Substitutions in a minibinder against a bacterial DNA polymerase beta domain protein region

Target sequence: MERKIIKEVIERVLKSAGVEIDKLILFGSRARGDYKKYSDWDLLIVTKKGLSRKERQKLAHLIRKELAEYFIDGDIIIKSEEEIQKRKDVIGSIIKSAVKEGVIL

Starting binder sequence: QLKISDLDFSNEDEAEDYSEDEYELVKEIKKKVKEKALKKGSDSYRSALIKYNERPPGNNPLPRAKVLEEIIKELDQ

Here is the predicted structure of the unmutated complex.
Amino acid sequence: MERKIIKEVIERVLKSAGVEIDKLILFGSRARGDYKKYSDWDLLIVTKKGLSRKERQKLAHLIRKELAEYFIDGDIIIKSEEEIQKRKDVIGSIIKSAVKEGVIL
Amino acid sequence: QLKISDLDFSNEDEAEDYSEDEYELVKEIKKKVKEKALKKGSDSYRSALIKYNERPPGNNPLPRAKVLEEIIKELDQ
Repeated sequence: MERKIIKEVIERVLKSAGVEIDKLILFGSRARGDYKKYSDWDLLIVTKKGLSRKERQKLAHLIRKELAEYFIDGDIIIKSEEEIQKRKDVIGSIIKSAVKEGVIL
Repeated sequence: QLKISDLDFSNEDEAEDYSEDEYELVKEIKKKVKEKALKKGSDSYRSALIKYNERPPGNNPLPRAKVLEEIIKELDQ
């Protein structure tokens, strides 16, 4: 149920901003299955085109704010496919962890 | 004991700028905030959740980690 709400919110916010999504990846404890009742939702939004830092911050903020209305604590990362390729093999990178353990929603 | 003041706030505005260790530290602090707020009741938890998700970088320049520090101080009062 939360996964459906999360996907709908993210798709709506990014569509209204004219941003094309390639895929949405859930990672962290919610993807592994070892979460607690109040664990956050770690989300990597893969966009087709790179976005400016200010655009990513604004979109992530809008998504977090809307998810909070559903009592969903979302941690949002927005990266283009190109940006992910740069970081997926970097030791200690959160992107590497997200690609390795993530589940496409 | 690792503190919010130990974080590099120059990259705070986006989670992608965190190393995995910094990301996990922020998550541990968020967990502590949630636990403190829940001890005070569900209304306190709801308020804390909304507060740290309401603070936009552009509208309020405080990083998300600093927002957590503010919430901790309020809960300790």

All structures and binding effects below are computed rather than measured.

Once p.Glu14Ala and p.Glu20Met are in the binder sequence, predicted affinity is about unchanged. Loop residue Glu14 lies against target Arg53, Arg56 and Gln57, forming a salt bridge with Arg56, and alanine gives all of this up. In helix 1, Met20 keeps the backbone hydrogen bond to target Gly92 and trades a hydrogen bond to Ser97 for packing against Gly92 and Ile94. The gains and losses may cancel, or each may be small. The starting binder remains the current lead.

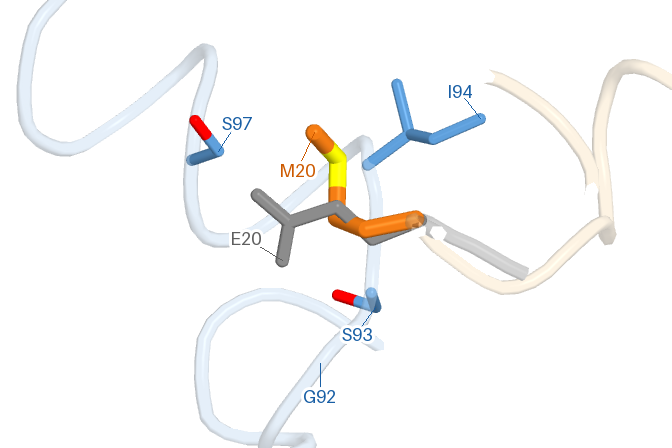
Close-up of p.Glu20Met near target Gly92, Ser93, Ile94 and Ser97, with the old side chain gray, the new one orange and target residues blue. Only one of the repeated predictions is pictured each time, with dashes for its possible hydrogen bonds; the text counts only contacts that most of the models share.

Re: p.Lys34Asn with p.Glu54Asn, this design is predicted to bind much like the current lead. Lys34, in helix 1, reaches both the backbone of target Tyr38 and the carboxylate of Asp73, while the shorter asparagine only grazes these residues. In helix 2, Asn54 rests against target Lys65, and the binder's Asn53 gains a hydrogen bond to Asp73. These additions may offset the lost salt bridge. Neither substitution is kept.

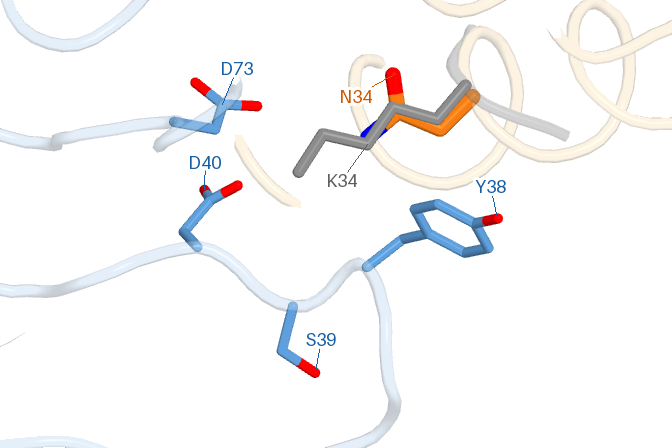
Close-up of p.Lys34Asn with target Tyr38, Ser39, Asp40 and Asp73.

For the p.Lys30His and p.Tyr52Phe variant, predicted affinity declines. In the current lead, Lys30 of helix 1 forms salt bridges with target Asp40, Asp73 and Asp75, and Tyr52 of helix 2 hydrogen-bonds to Asp73. The new design cannot be placed on the target reliably, so its contacts are unknown. Histidine is shorter than lysine and mostly uncharged, and phenylalanine lacks the hydroxyl, so either could weaken the hold on this acidic patch. The pair is dropped.

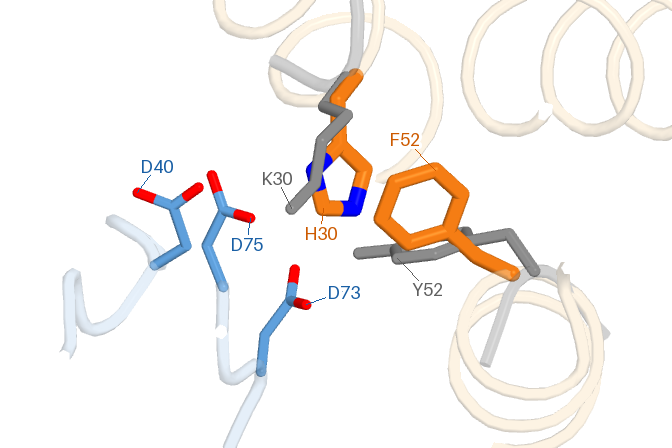
Close-up of p.Lys30His and p.Tyr52Phe with target Asp40, Asp73 and Asp75.

Once p.Lys51Glu and p.Glu54Gln are in helix 2, affinity is predicted to be much higher. Position 51 has no lasting contact with the target as either residue. Glu54 only brushes target His61, whereas Gln54 hydrogen-bonds to it through the binder backbone. The binder also repositions: its Tyr23 gains packing against target Asp75 and Ile77, and its Glu20 leaves Gly92 and Ser97 for the backbone of Ile94. The better seating may explain the gain, though neither substitution can be credited alone. This design becomes the current lead.

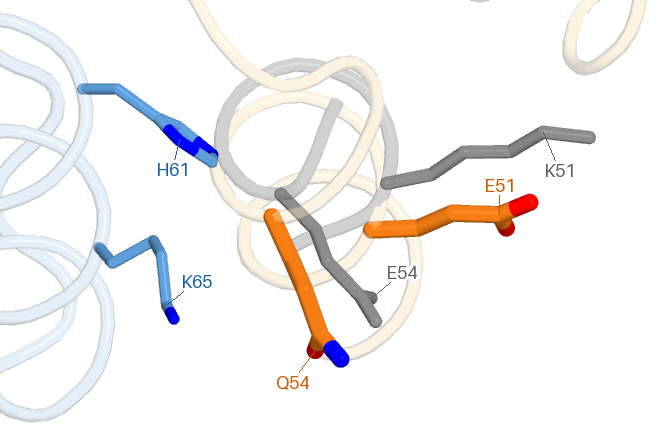
Close-up of p.Glu54Gln and p.Lys51Glu with target His61 and Lys65.

Re: p.Ala15Ser with p.Arg64Ile, the binder is expected to hold the target more loosely. Loop residue Ala15 makes only glancing contact with target Arg53 and Arg56, and serine loses even that. The binder's Arg64, in helix 3, forms a salt bridge with target Asp75 while lying against the target's own Arg64, a like charge. Isoleucine removes both attraction and repulsion and leaves a greasy side chain in polar surroundings. That mismatch may contribute, but the serine's share is unknown. The current lead stays.

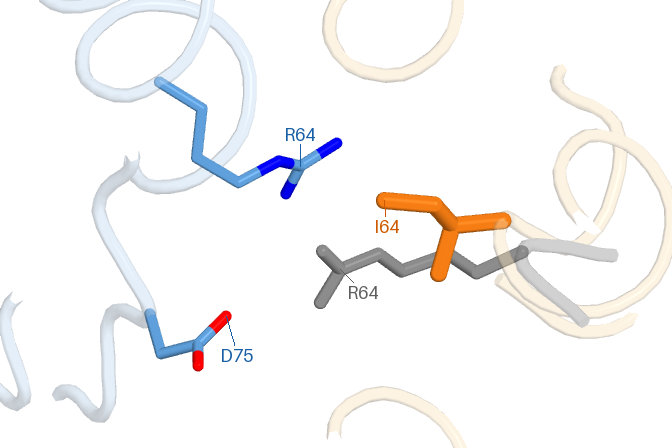
Close-up of binder p.Arg64Ile with target Arg64 and Asp75.

For the p.Glu16Phe and p.Lys30Asn variant, computed affinity falls sharply. Loop residue Glu16 is only lightly engaged with target Arg56 and Lys79, and phenylalanine finds no stable partner. Asn30 gives up the lysine's salt bridges and just reaches target Asp40. The binder moves, taking its Tyr52 off target Asp73 and its Tyr23 off Asp75. Both designs that replace Lys30 fare worse, which suggests the aspartate cluster needs a long, positive side chain, although each carries a second substitution. This pair is discarded.

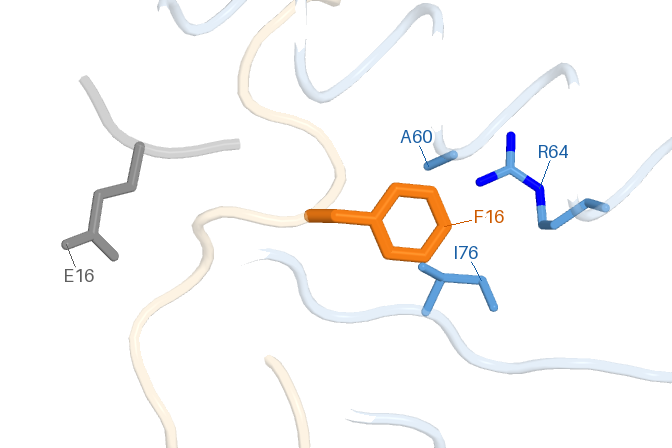
Close-up of p.Glu16Phe with target Ala60, Arg64 and Ile76, the old binder laid onto the new pose.

Once p.Glu20Met is in the sequence by itself, predicted affinity is lower. Methionine packs against target Ile94 and restores the backbone hydrogen bond to Gly92, but loses the glutamate's hydrogen bond to the Ile94 backbone. Binder Glu16 and Asp17 gain salt bridges with target Arg56 and Arg87, respectively, so the contacts do not readily explain the decline. The same substitution was part of a neutral pair on the starting binder, so its effect may depend on context. It is not kept.

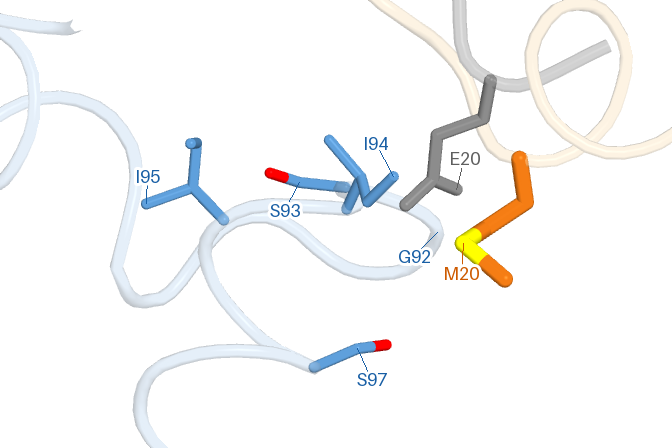
Close-up of p.Glu20Met with target Gly92, Ser93, Ile94, Ile95 and Ser97.

Re: p.Arg64Asp, this binder is predicted to bind about as tightly as the current lead. Aspartate makes no lasting contact, removing both the salt bridge with target Asp75 and the close approach to target Arg64. In an adjusted pose, binder Leu62 packs against Asp75 and the Gly58 backbone hydrogen-bonds to target Gln57. The arginine therefore looks replaceable, and its lost salt bridge is unlikely to be the whole reason the isoleucine design declined. The current lead keeps Arg64.

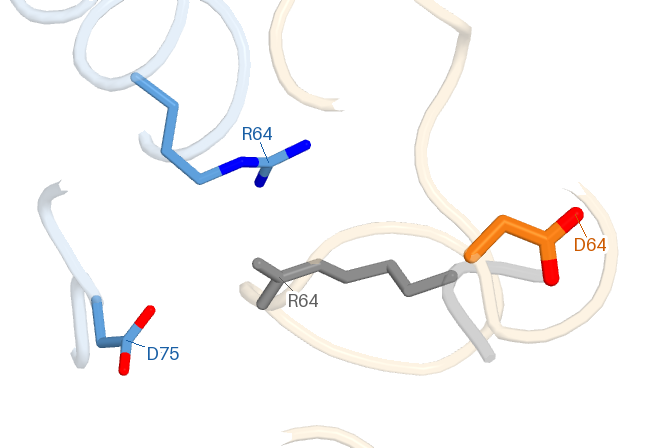
Close-up of binder p.Arg64Asp with target Arg64 and Asp75.

For the p.Pro57His variant, modelled affinity declines. Pro57, in the loop after helix 2, sits against target His61. Histidine instead packs against and hydrogen-bonds to target Arg64, and the binder shifts, losing the packing of its Leu49 on target Ala68 and its Tyr23 on Asp75. Proline restricts the backbone and may hold this loop in a shape that suits the wider interface. Pro57 is retained.

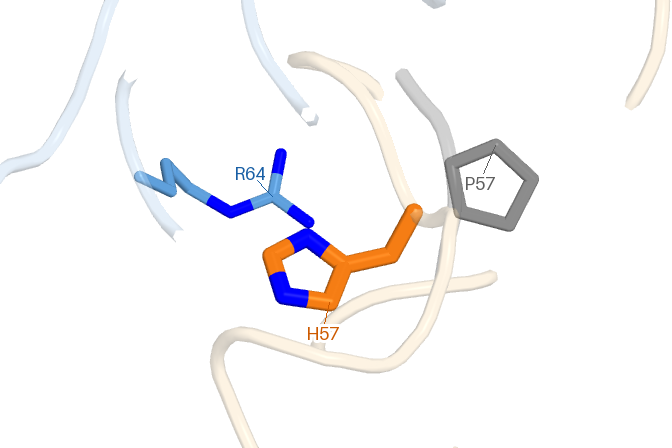
Close-up of p.Pro57His with target Arg64, the old binder laid onto the new pose.

Once p.Asn53Asp and p.Pro57Val are in the sequence, affinity is predicted to be much lower. Asn53, in helix 2, packs against target Arg64 and Ala68 and makes a backbone hydrogen bond to His61. Aspartate gains a salt bridge with Arg64 but loses the Ala68 and His61 contacts, and Val57 has no stable partner. As the pose changes, binder Lys27 loses its salt bridge to target Asp75, and Tyr52 its hydrogen bond to Asp73. This again fits a shaping role for Pro57, though the aspartate may add to the cost. Both are dropped.

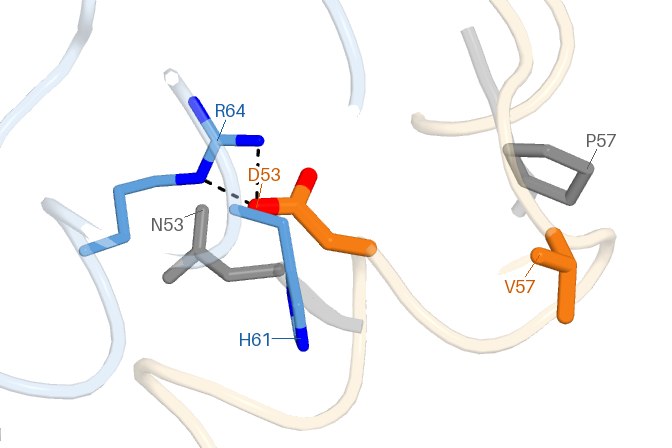
Close-up of p.Asn53Asp and p.Pro57Val with target His61 and Arg64, the old binder laid onto the new pose.

Re: p.Ile50Ser, the design is expected to bind the target more loosely. Ile50, in helix 2, lies against the ring of target Phe71, and the small, polar serine no longer holds that contact. Binder Lys30 gains some packing against target Asp40, apparently too little to compensate. The likely cost is the loss of hydrophobic cover for Phe71, and Ile50 stays.

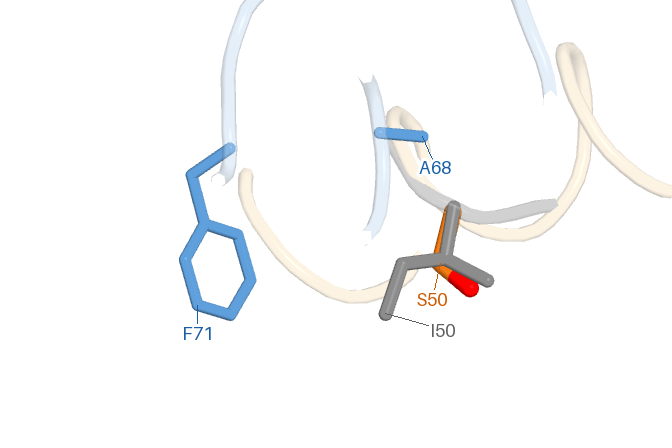
Close-up of p.Ile50Ser with target Ala68 and Phe71.

For the p.Tyr52Ala variant, predicted affinity holds roughly steady. Alanine removes the tyrosine's hydrogen bond and packing with target Asp73. Binder Gln54 gains contact with target Lys65, but other contacts lapse, and the tally does not explain the tolerance. Perhaps the binder's lysines already satisfy Asp73. The result points toward Lys30 as the costlier loss in the earlier histidine and phenylalanine design. The current lead is unchanged.

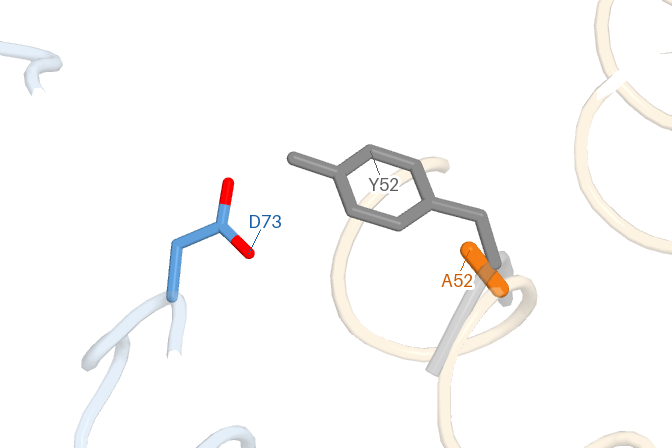
Close-up of p.Tyr52Ala with target Asp73.

Once p.Gln54Glu and p.Pro56Ala are in the sequence, computed affinity is lower. Glu54 trades the backbone hydrogen bond to target His61 for a salt bridge with Lys65. Loop residue Pro56 only skims His61, while Ala56 makes a backbone hydrogen bond to target Arg64. The binder shifts, and its Leu49 loses contact with target Ala68. Undoing Gln54, loosening the loop or both may be responsible, and neither substitution is kept.

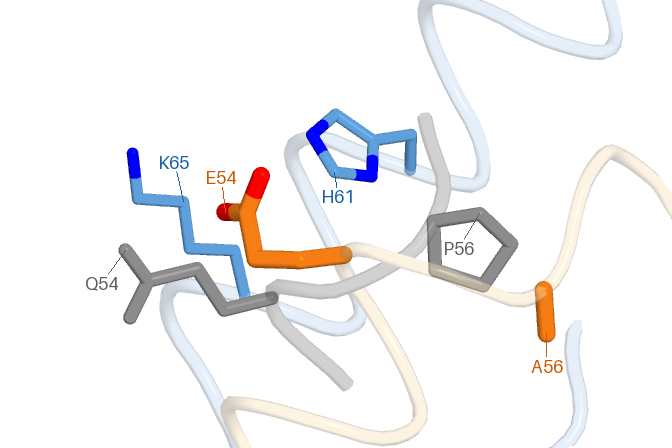
Close-up of p.Gln54Glu and p.Pro56Ala with target His61 and Lys65.

Re: p.Glu20Ala with p.Ala65Leu, the binder is predicted to hold the target more tightly. Ala20 gives up the hydrogen bond to the backbone of target Ile94 and only brushes Ser93 and Ile94. Position 65, in helix 3, has no lasting target contact before or after. Elsewhere, binder Lys27 and Lys30 gain packing against target Asp40, and Ile50 against Ala68. A small residue at 20 may let helix 1 settle closer, or leucine may steady the fold. Both carry forward into the new current lead.

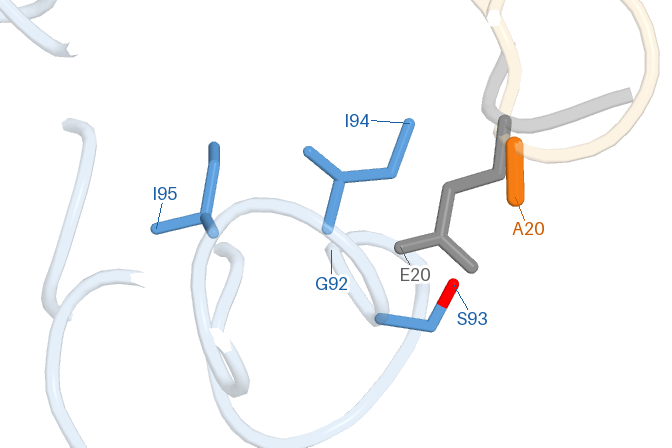
Close-up of p.Glu20Ala with target Gly92, Ser93, Ile94 and Ile95.

For the p.Asp17Leu and p.Leu49Met variant, predicted affinity drops steeply. Loop residue Asp17 forms salt bridges with target Arg56 and Lys79, which leucine cannot make. Leu49, in helix 2, spans target Ala68, Phe71 and Asp73, whereas methionine keeps only Asp73. Neighboring binder Ile50 also comes away from Ala68 and Phe71. Both a charged anchor and hydrophobic packing are lost, and either could drive the decline. The pair is discarded.

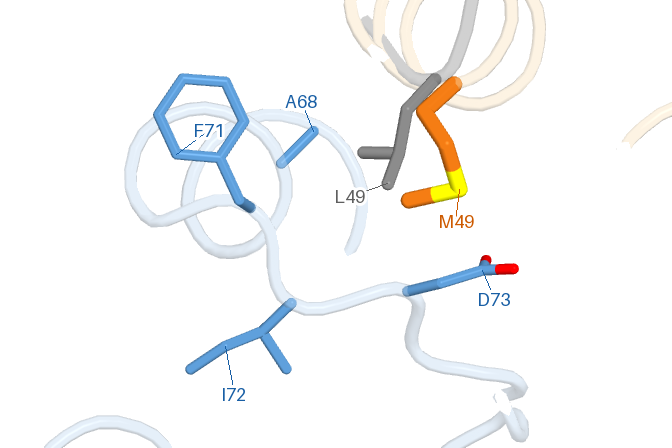
Close-up of p.Leu49Met with target Ala68, Phe71, Ile72 and Asp73.

Once p.Pro61Ala is in helix 3, affinity is predicted to be higher. Neither residue makes lasting contact with the target. The binder's Pro56 backbone gains a hydrogen bond to target His61, while Asp17 loses its salt bridge to target Lys79 and Asn53 a hydrogen bond to target Arg64. The effect is probably indirect, perhaps because alanine lets the preceding loop fit better. This design becomes the current lead.

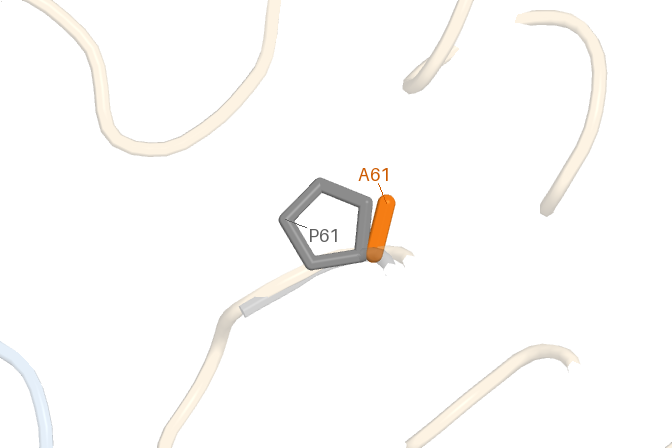
Close-up of p.Pro61Ala, with no target residue near enough to be drawn.

The best design overall carries p.Glu20Ala, p.Lys51Glu, p.Glu54Gln, p.Pro61Ala and p.Ala65Leu. It is predicted to bind far better than the starting binder, with a confidently modelled interface.

Final binder sequence: QLKISDLDFSNEDEAEDYSADEYELVKEIKKKVKEKALKKGSDSYRSALIEYNQRPPGNNALPRLKVLEEIIKELDQ

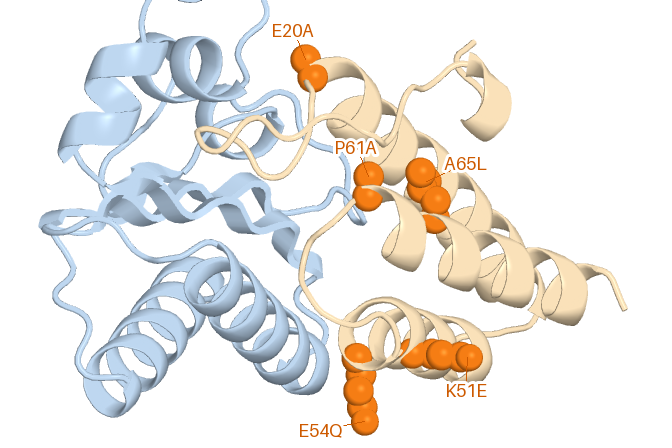
The whole final complex, with the target pale blue, the binder pale orange and side chains that differ from the start as orange spheres.

The predictions favor long, positive side chains at binder positions 27 and especially 30, facing the target's cluster of Asp40, Asp42, Asp73 and Asp75. Beside them, Tyr23 hydrogen-bonds to target Asp42 and packs against Phe27, Ile77 and Ile94, though neither it nor Lys27 is varied here. Target Ala68 and Phe71 appear to want branched hydrophobic residues, as supplied by binder Leu49 and Ile50, and target Arg56 appears to suit an acidic partner such as Asp17. Along the target helix bearing Gln57, His61 and Arg64, the favored designs have neutral Asn53 and Gln54, keep Pro56 and Pro57, and make hydrogen bonds largely through the binder backbone.

The predictions also favor alanine at binder position 61 and the pairings of Ala20 with Leu65 and Glu51 with Gln54, so residues away from the target deserve attention. Binder Lys34, Tyr52 and Arg64 look replaceable in some designs despite their contacts. The changes to avoid are removing the charge at 30, putting a small polar residue at 50, replacing Pro57, using methionine at 20, and accepting a new salt bridge at the price of displacing the rest of the interface.